# Mutating a minibinder against Stage V sporulation protein G

The target is Stage V sporulation protein G from Eubacteriales.

Target sequence: MEITNIKVRPVEGMPRLKAYASIVLDNQLAINDMMVIQTDHGLCVEFPKTKRVKKAGWELVAPLNRKTRYGMQTQILEAYRSTTENKIA

Starting binder: SRRKRRKVRKLSSAIKELERLKKRASRDVAHLIDFAIDRLEDAIEYINEDDPDYAEIDALINEARSAANSARRNPDQMFLVGIAVDIQ

The two are predicted to dock like this:
Amino acid sequence: MEITNIKVRPVEGMPRLKAYASIVLDNQLAINDMMVIQTDHGLCVEFPKTKRVKKAGWELVAPLNRKTRYGMQTQILEAYRSTTENKIA
Amino acid sequence: SRRKRRKVRKLSSAIKELERLKKRASRDVAHLIDFAIDRLEDAIEYINEDDPDYAEIDALINEARSAANSARRNPDQMFLVGIAVDIQ
């Protein structure tokens, strides 16, 4: 399973929400409403949730292991950085 | 406690203002407003815990204030589509 496309939409004027993101897996499945969030420990990716699944401690769509989650997060954050240009100024 | 009640009123007022702004907002701005409301609802849950992190609660309020400011400045933001991928 691999990410075959990533779209990132930067958000301005928000202290923590930096972007929305969408991905396509194997040219066959899209996941929308992902978010790039600034935390005290750096940027991370939030996977989609409804209010109901969030209350249960779940994600609506979730990687099933840390390797998959980290790999997906790394690729999405790389796309975000490329989209937002250099952070020098 | 008096401190908790004051914070809950502040959070509830912020949610009401965001809901008011959302009624006139475009789809893209409404999506941003929904994010802010979700974070304020988290803050209400956090304030009801035994030892609330008030710095975090204030940060969530600031996030919501930023969303409201964006809604007032850019009511017709043009950036969000429901499906992220155009295949060419």

Structures and effects on binding are all computed here, with no experiment behind them.

## Binder helices 2 and 3 at the target's M14 to L17 loop

What happens with A to Q at position 59, where the binder's helix 3 grazes target R16?

Prediction: The mutation is strongly deleterious, and the binder can no longer be placed reliably. So faint an original contact does not explain the loss.

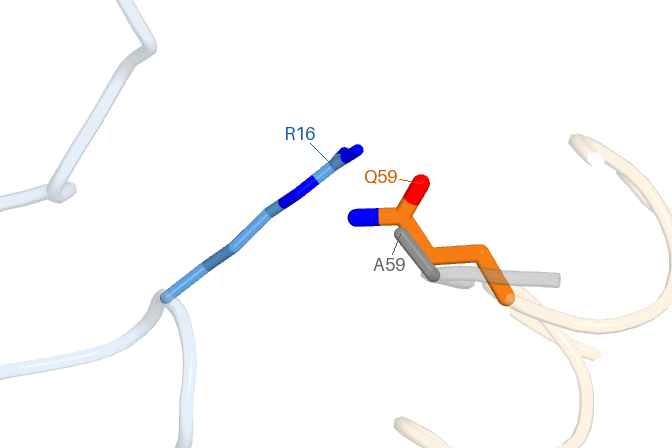
A to Q at position 59 beside target R16, with the old side chain gray, the new one orange and target residues blue. These views use one predicted model apiece and draw its polar contacts as dashes; only those that persist from model to model count as bonds in the text.

How about L to F at position 32 with E to V at position 41? On helix 2, L32 rests against target M14 and E41 forms a salt bridge with target K51.

Prediction: Binding is greatly impaired, with no dependable docking arrangement. Valine cannot pair with lysine, and phenylalanine may crowd the interface; either could be responsible.

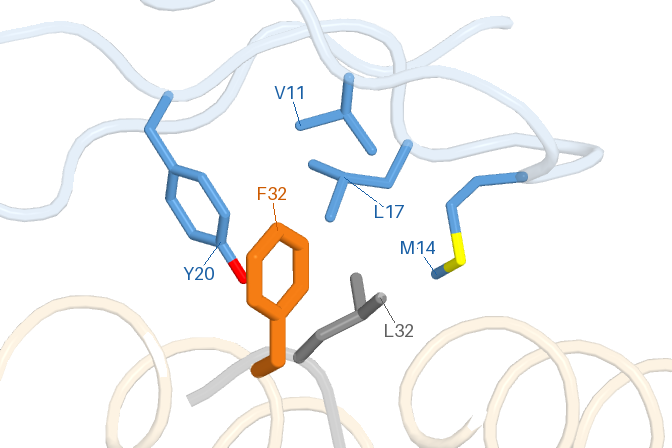
L to F at position 32, with target V11, M14, L17 and Y20.

What follows from E to D at position 63 and F to E at position 79? Binder E63 lies along target M14, P15 and R16, hydrogen bonding to the backbone of R16 and L17. F79, in a binder loop, leans on target R9.

Prediction: The pair is beneficial and becomes the running best. D63 trades the backbone bonds for a salt bridge with R16, E79 makes no lasting contact, and binder H31 loses its hydrogen bond to target D33. The shorter acid may meet the arginine better, though neither mutation is tested alone.

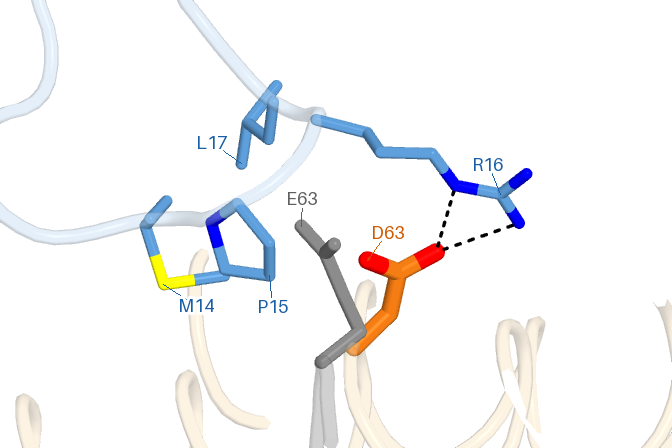
E to D at position 63, with target M14, P15, R16 and L17.

What if L to F at position 32 comes with F to N at position 35? Binder L32 now just brushes target Y20, while F35 sits against target M14, L17 and M35.

Prediction: This variant is highly deleterious, and its placement is uncertain. Small, polar asparagine is probably poor cover for that hydrophobic patch, but F32, present in both variants that unsettle helix 2, is also suspect.

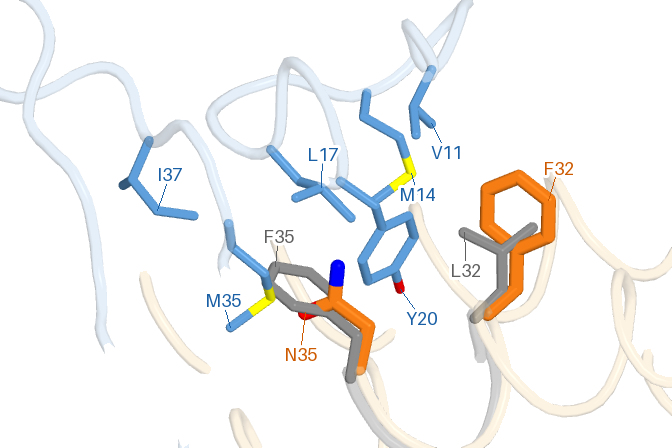
F to N at position 35 and L to F at position 32, laid onto the earlier pose, with target V11, M14, L17, Y20, M35 and I37.

Does R to M at position 27 matter, at a helix 2 site with no persistent target contact?

Prediction: It is neutral and is not kept. Methionine also stays clear of the target, which probably explains the indifference.

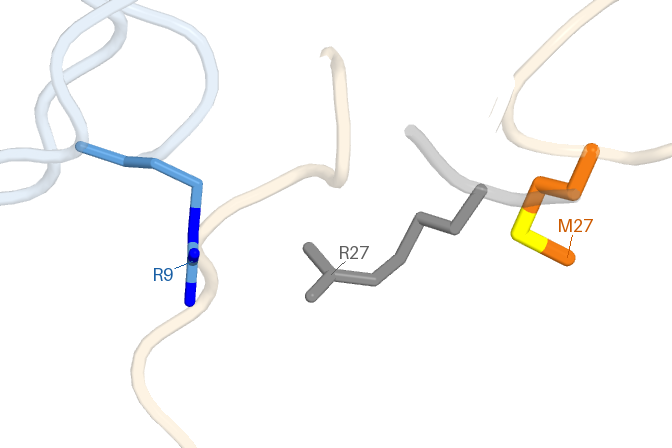
R to M at position 27, with target R9.

What about A to I at position 59 plus A to M at position 67? These helix 3 alanines skim target R16 and press on target M14, respectively.

Prediction: Together they severely impair binding, leaving no trustworthy model of the complex. Added bulk may hold the helix away from the target loop, although the two effects cannot be separated.

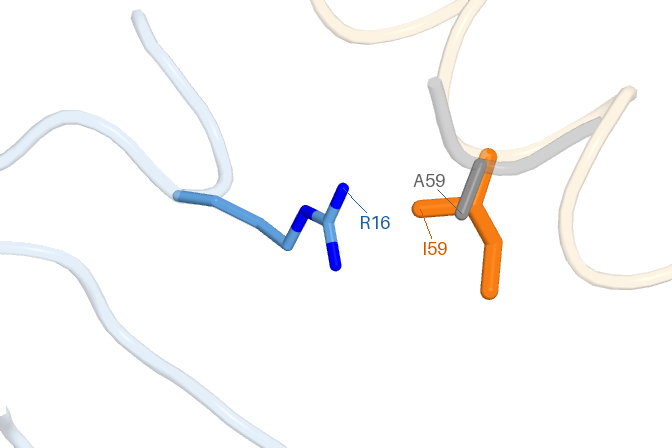
A to I at position 59, with target R16.

## Polar and aromatic contacts along helix 2

How does the binder take D to Q at position 38 and S to A at position 66? Its D38 pairs with target K54 while lying near the like-charged target E46, and its S66 nestles against target M14 and P15.

Prediction: The combination is deleterious. Q38 makes a backbone hydrogen bond with K54, A66 keeps the serine's neighbors, and the binder shifts, bringing its I83 to target K7, S22 and N32. Losing the salt bridge plausibly outweighs both these additions and the relief from E46.

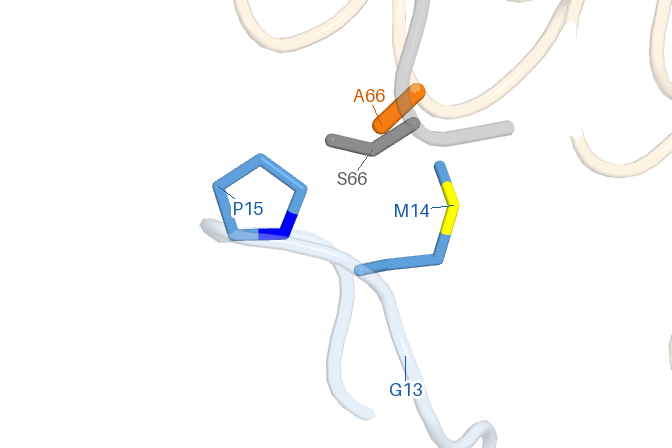
S to A at position 66, with target G13, M14 and P15.

What comes of H to Q at position 31 and F to Y at position 35? Binder H31 rests on target Y20, and F35 covers target M14, L17 and M35.

Prediction: Binding improves, making this the running best. Q31 stays against Y20 and adds hydrogen bonds to target R9 and D33, while Y35 packs against L17 and M35. Glutamine's amide both donates and accepts hydrogen bonds, which may suit its oppositely charged neighbors, but tyrosine could share the credit.

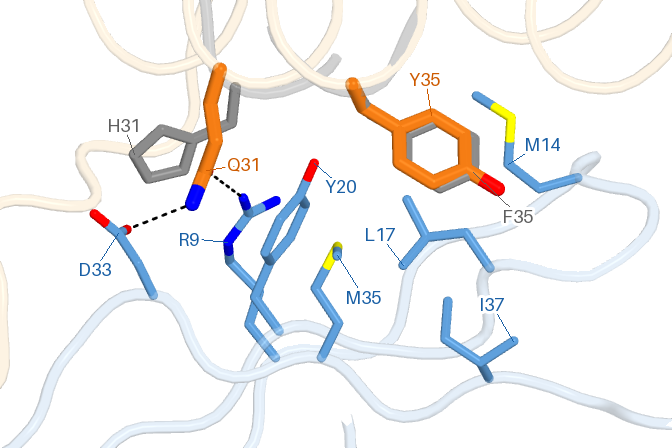
F to Y at position 35 and H to Q at position 31, with target R9, M14, L17, Y20, D33, M35 and I37.

## Around target R16 and R9

What is the effect of E to D at position 56, where helix 3 forms a salt bridge with target R16?

Prediction: This single mutation is strongly deleterious. D56 has no stable hold on the target. The charge is unchanged, so being one methylene shorter probably leaves it out of reach.

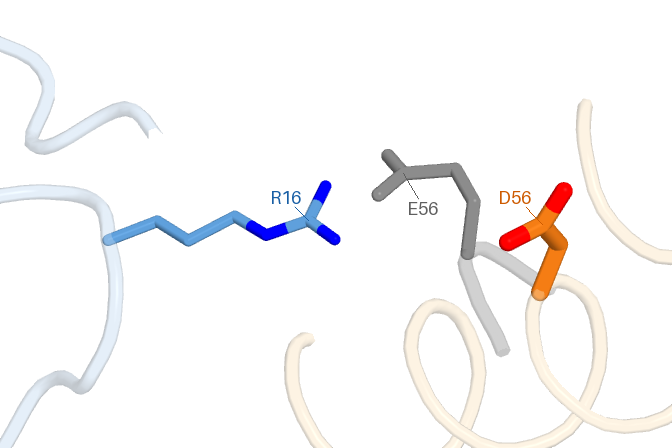
E to D at position 56, with target R16.

How do Q to L at position 31 and L to Q at position 80 fare? Binder Q31 bonds to target R9 and D33 and touches Y20; L80, in the loop, has no regular partner.

Prediction: The variant is neutral, and the running best stands. L31 keeps only Y20, Q80 brushes R9, and the binder repositions so that its V81 meets Y20. The extra packing may offset the lost hydrogen bonds.

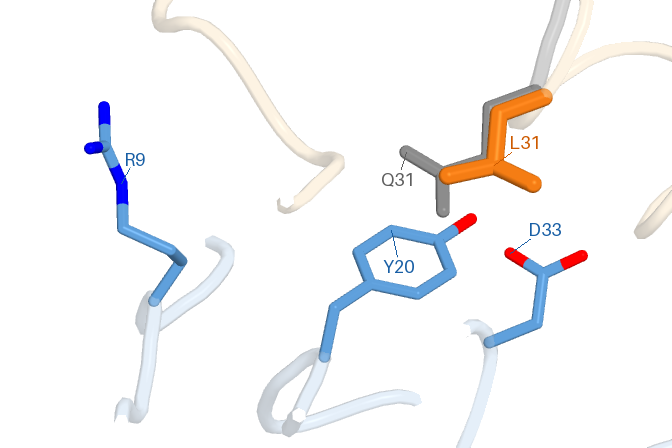
Q to L at position 31, with target R9, Y20 and D33.

And E to R at position 56 with D to E at position 86? Binder E56 pairs with target R16, whereas loop residue D86 makes no consistent contact.

Prediction: Binding is sharply impaired. Neither new residue engages the target, binder D63 loses its own bridge to R16, and binder S66 leaves target P15. The likely cause is a positive charge where R16 had an acidic partner.

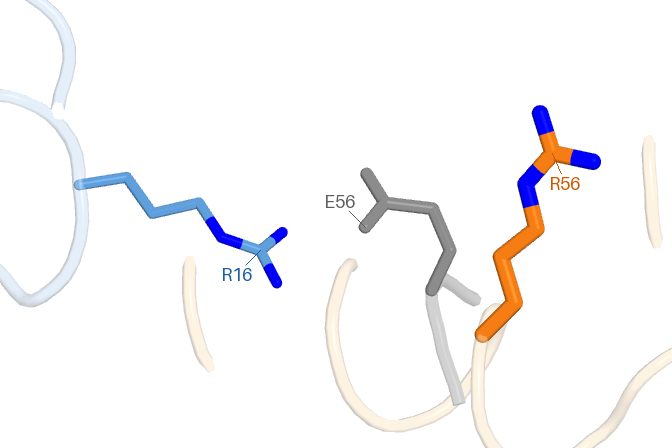
E to R at position 56, with target R16.

What do A to Y at position 59 and G to Y at position 82 do? Binder A59 lightly touches target R16, and G82 lies in the loop without a steady partner.

Prediction: The pair is deleterious. Y59 packs against R16 and Y82 finds no partner, while the bridge from binder D63 to R16 disappears. The large ring may draw the arginine away from that acid.

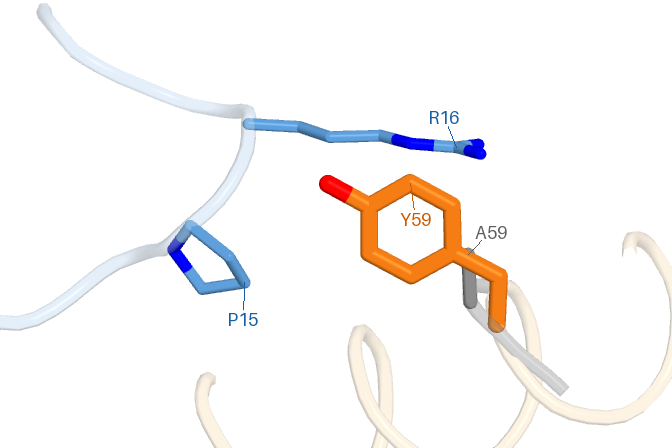
A to Y at position 59, with target P15 and R16.

## The binder's periphery and its charged contacts

Does M to Q at position 78 change anything, in a part of the binder loop that has no lasting target contact?

Prediction: It is beneficial and is carried forward as the running best. Q78 also stays off the target. Elsewhere, binder D38 now packs against target K54, and binder R39 comes near the like-charged target R16. These contacts do not clearly explain the gain, which may be indirect.

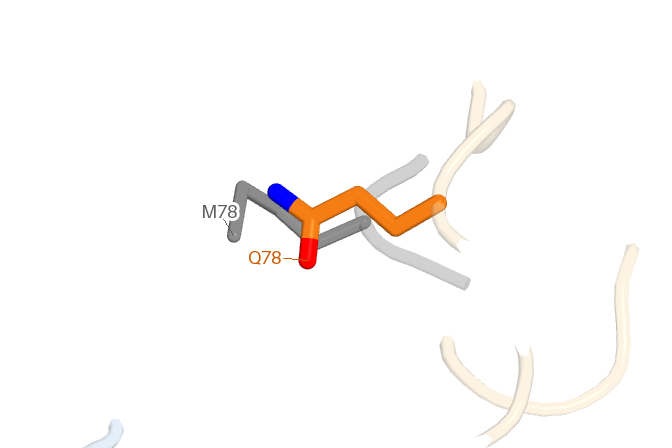
M to Q at position 78, with no target residue near enough to draw.

What about D to L at position 28 with E to N at position 56? Binder D28, on helix 2, lies against target R9 in a salt bridge, and E56 pairs with target R16.

Prediction: The variant is heavily deleterious. L28 still touches R9 but cannot balance its charge, N56 disengages, and binder D63 loses its bridge to R16. The change at 56 might suffice, given the other variants there, so the cost of L28 is unknown.

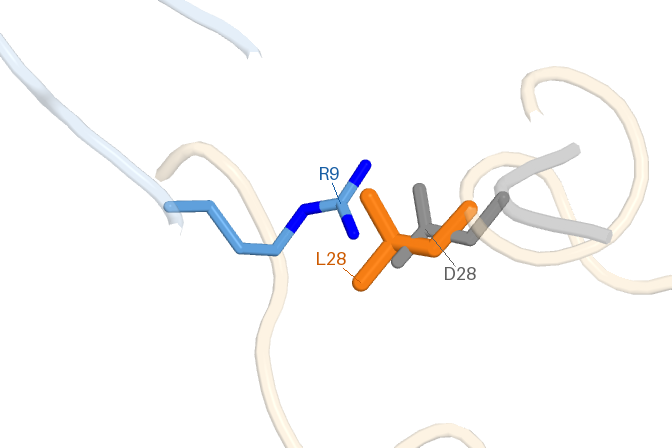
D to L at position 28, with target R9.

What does R to L at position 2 do, on helix 1 and out of contact with the target?

Prediction: The effect is neutral, so arginine stays. Leucine makes no contact either, suggesting that this site has little role in recognition.

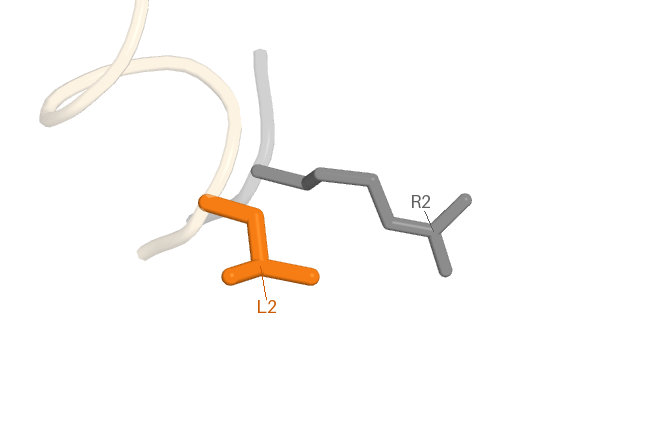
R to L at position 2, with no target residue close enough to show.

How does A to Q at position 59 behave alongside S to A at position 66? Here binder A59 grazes target R16, and S66 rests on target P15.

Prediction: This pairing is neutral and is not adopted. Q59 lies against R16, and A66 against M14 and P15. Glutamine at 59 was predicted to be very costly in the starting binder, so its effect apparently depends on A66 or the mutations gained since.

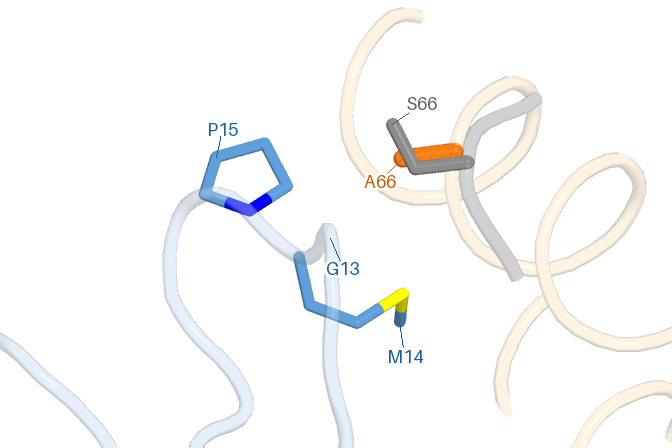
S to A at position 66, with target G13, M14 and P15.

## Facing the target's strands

What happens with G to R at position 82, where the binder loop now skims target K7, S22 and N32?

Prediction: Binding is essentially unchanged, and glycine is retained. R82 has no settled contact, so those glancing touches probably contribute little.

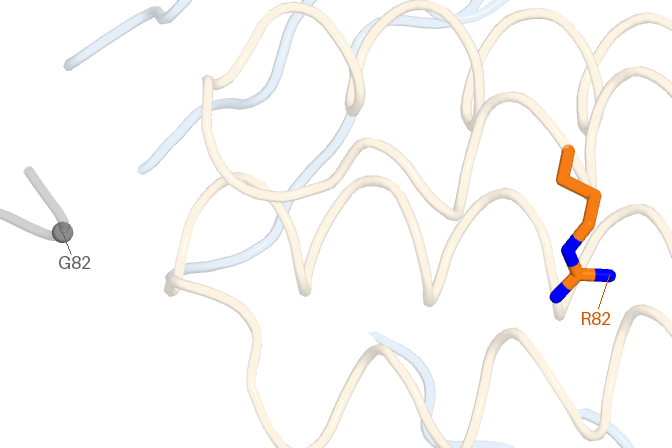
G to R at position 82, with the old binder laid onto the new pose and no target residue near enough to draw.

What about Y to L at position 35, where the binder's ring spans target M14, L17 and M35?

Prediction: Binding is greatly impaired. L35 reaches only L17, the binder shifts, and its D38 stops packing against target K54. Hydrophobicity alone seems insufficient; the patch probably needs a broad ring.

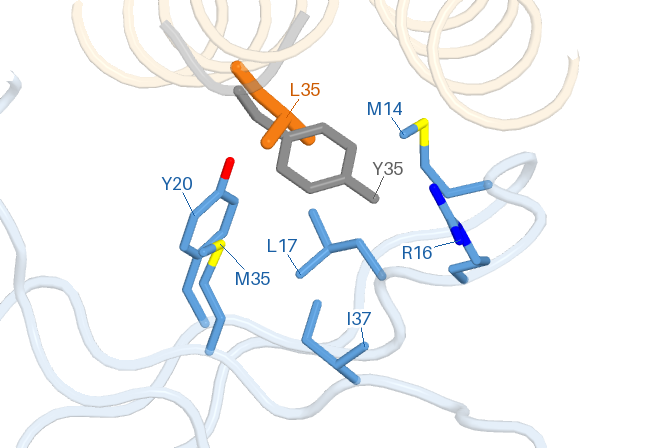
Y to L at position 35, with target M14, R16, L17, Y20, M35 and I37.

## What this target wants

The best design carries E to D at position 63, F to E at position 79, H to Q at position 31, F to Y at position 35 and M to Q at position 78. It is predicted to bind far better than the start, with a confidently modelled interface.

Final binder: SRRKRRKVRKLSSAIKELERLKKRASRDVAQLIDYAIDRLEDAIEYINEDDPDYAEIDALINDARSAANSARRNPDQQELVGIAVDIQ

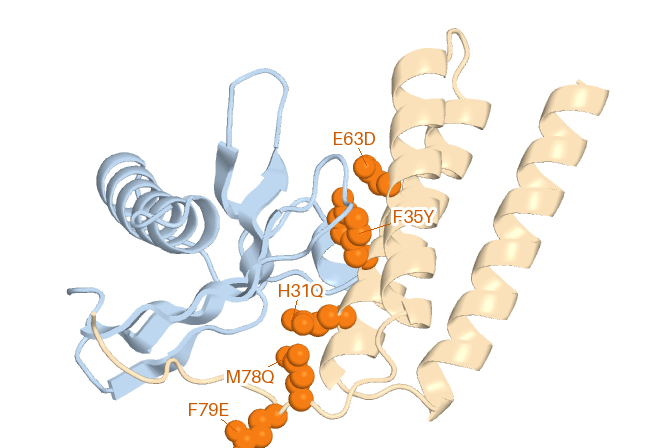
The final complex, with the target pale blue, the binder pale orange and side chains that differ from the start as orange spheres.

The predictions favor an aromatic ring at binder position 35, over target M14, L17 and M35, surrounded by acids that meet the target's basic residues. Target R16 is best served by glutamate at 56, apparently for its reach, with aspartate at 63. Binder D28 pairs with R9, E41 with K51, and D38 and D42 with K54, though none of these is tested alone.

Glutamine at binder position 31 suits target R9, Y20 and D33, although leucine is tolerated alongside Q80. Small residues at 59, 66 and 67 are the safer choice against the target's M14 to R16 stretch, and glutamine at 78 is favored without direct contact.

The predictions argue against shortening, neutralizing or reversing the acid at 56, and against removing the ring at 35. With less certainty, they also discourage phenylalanine at 32, bulky residues at 59 or 67, and giving up the salt bridges along helix 2.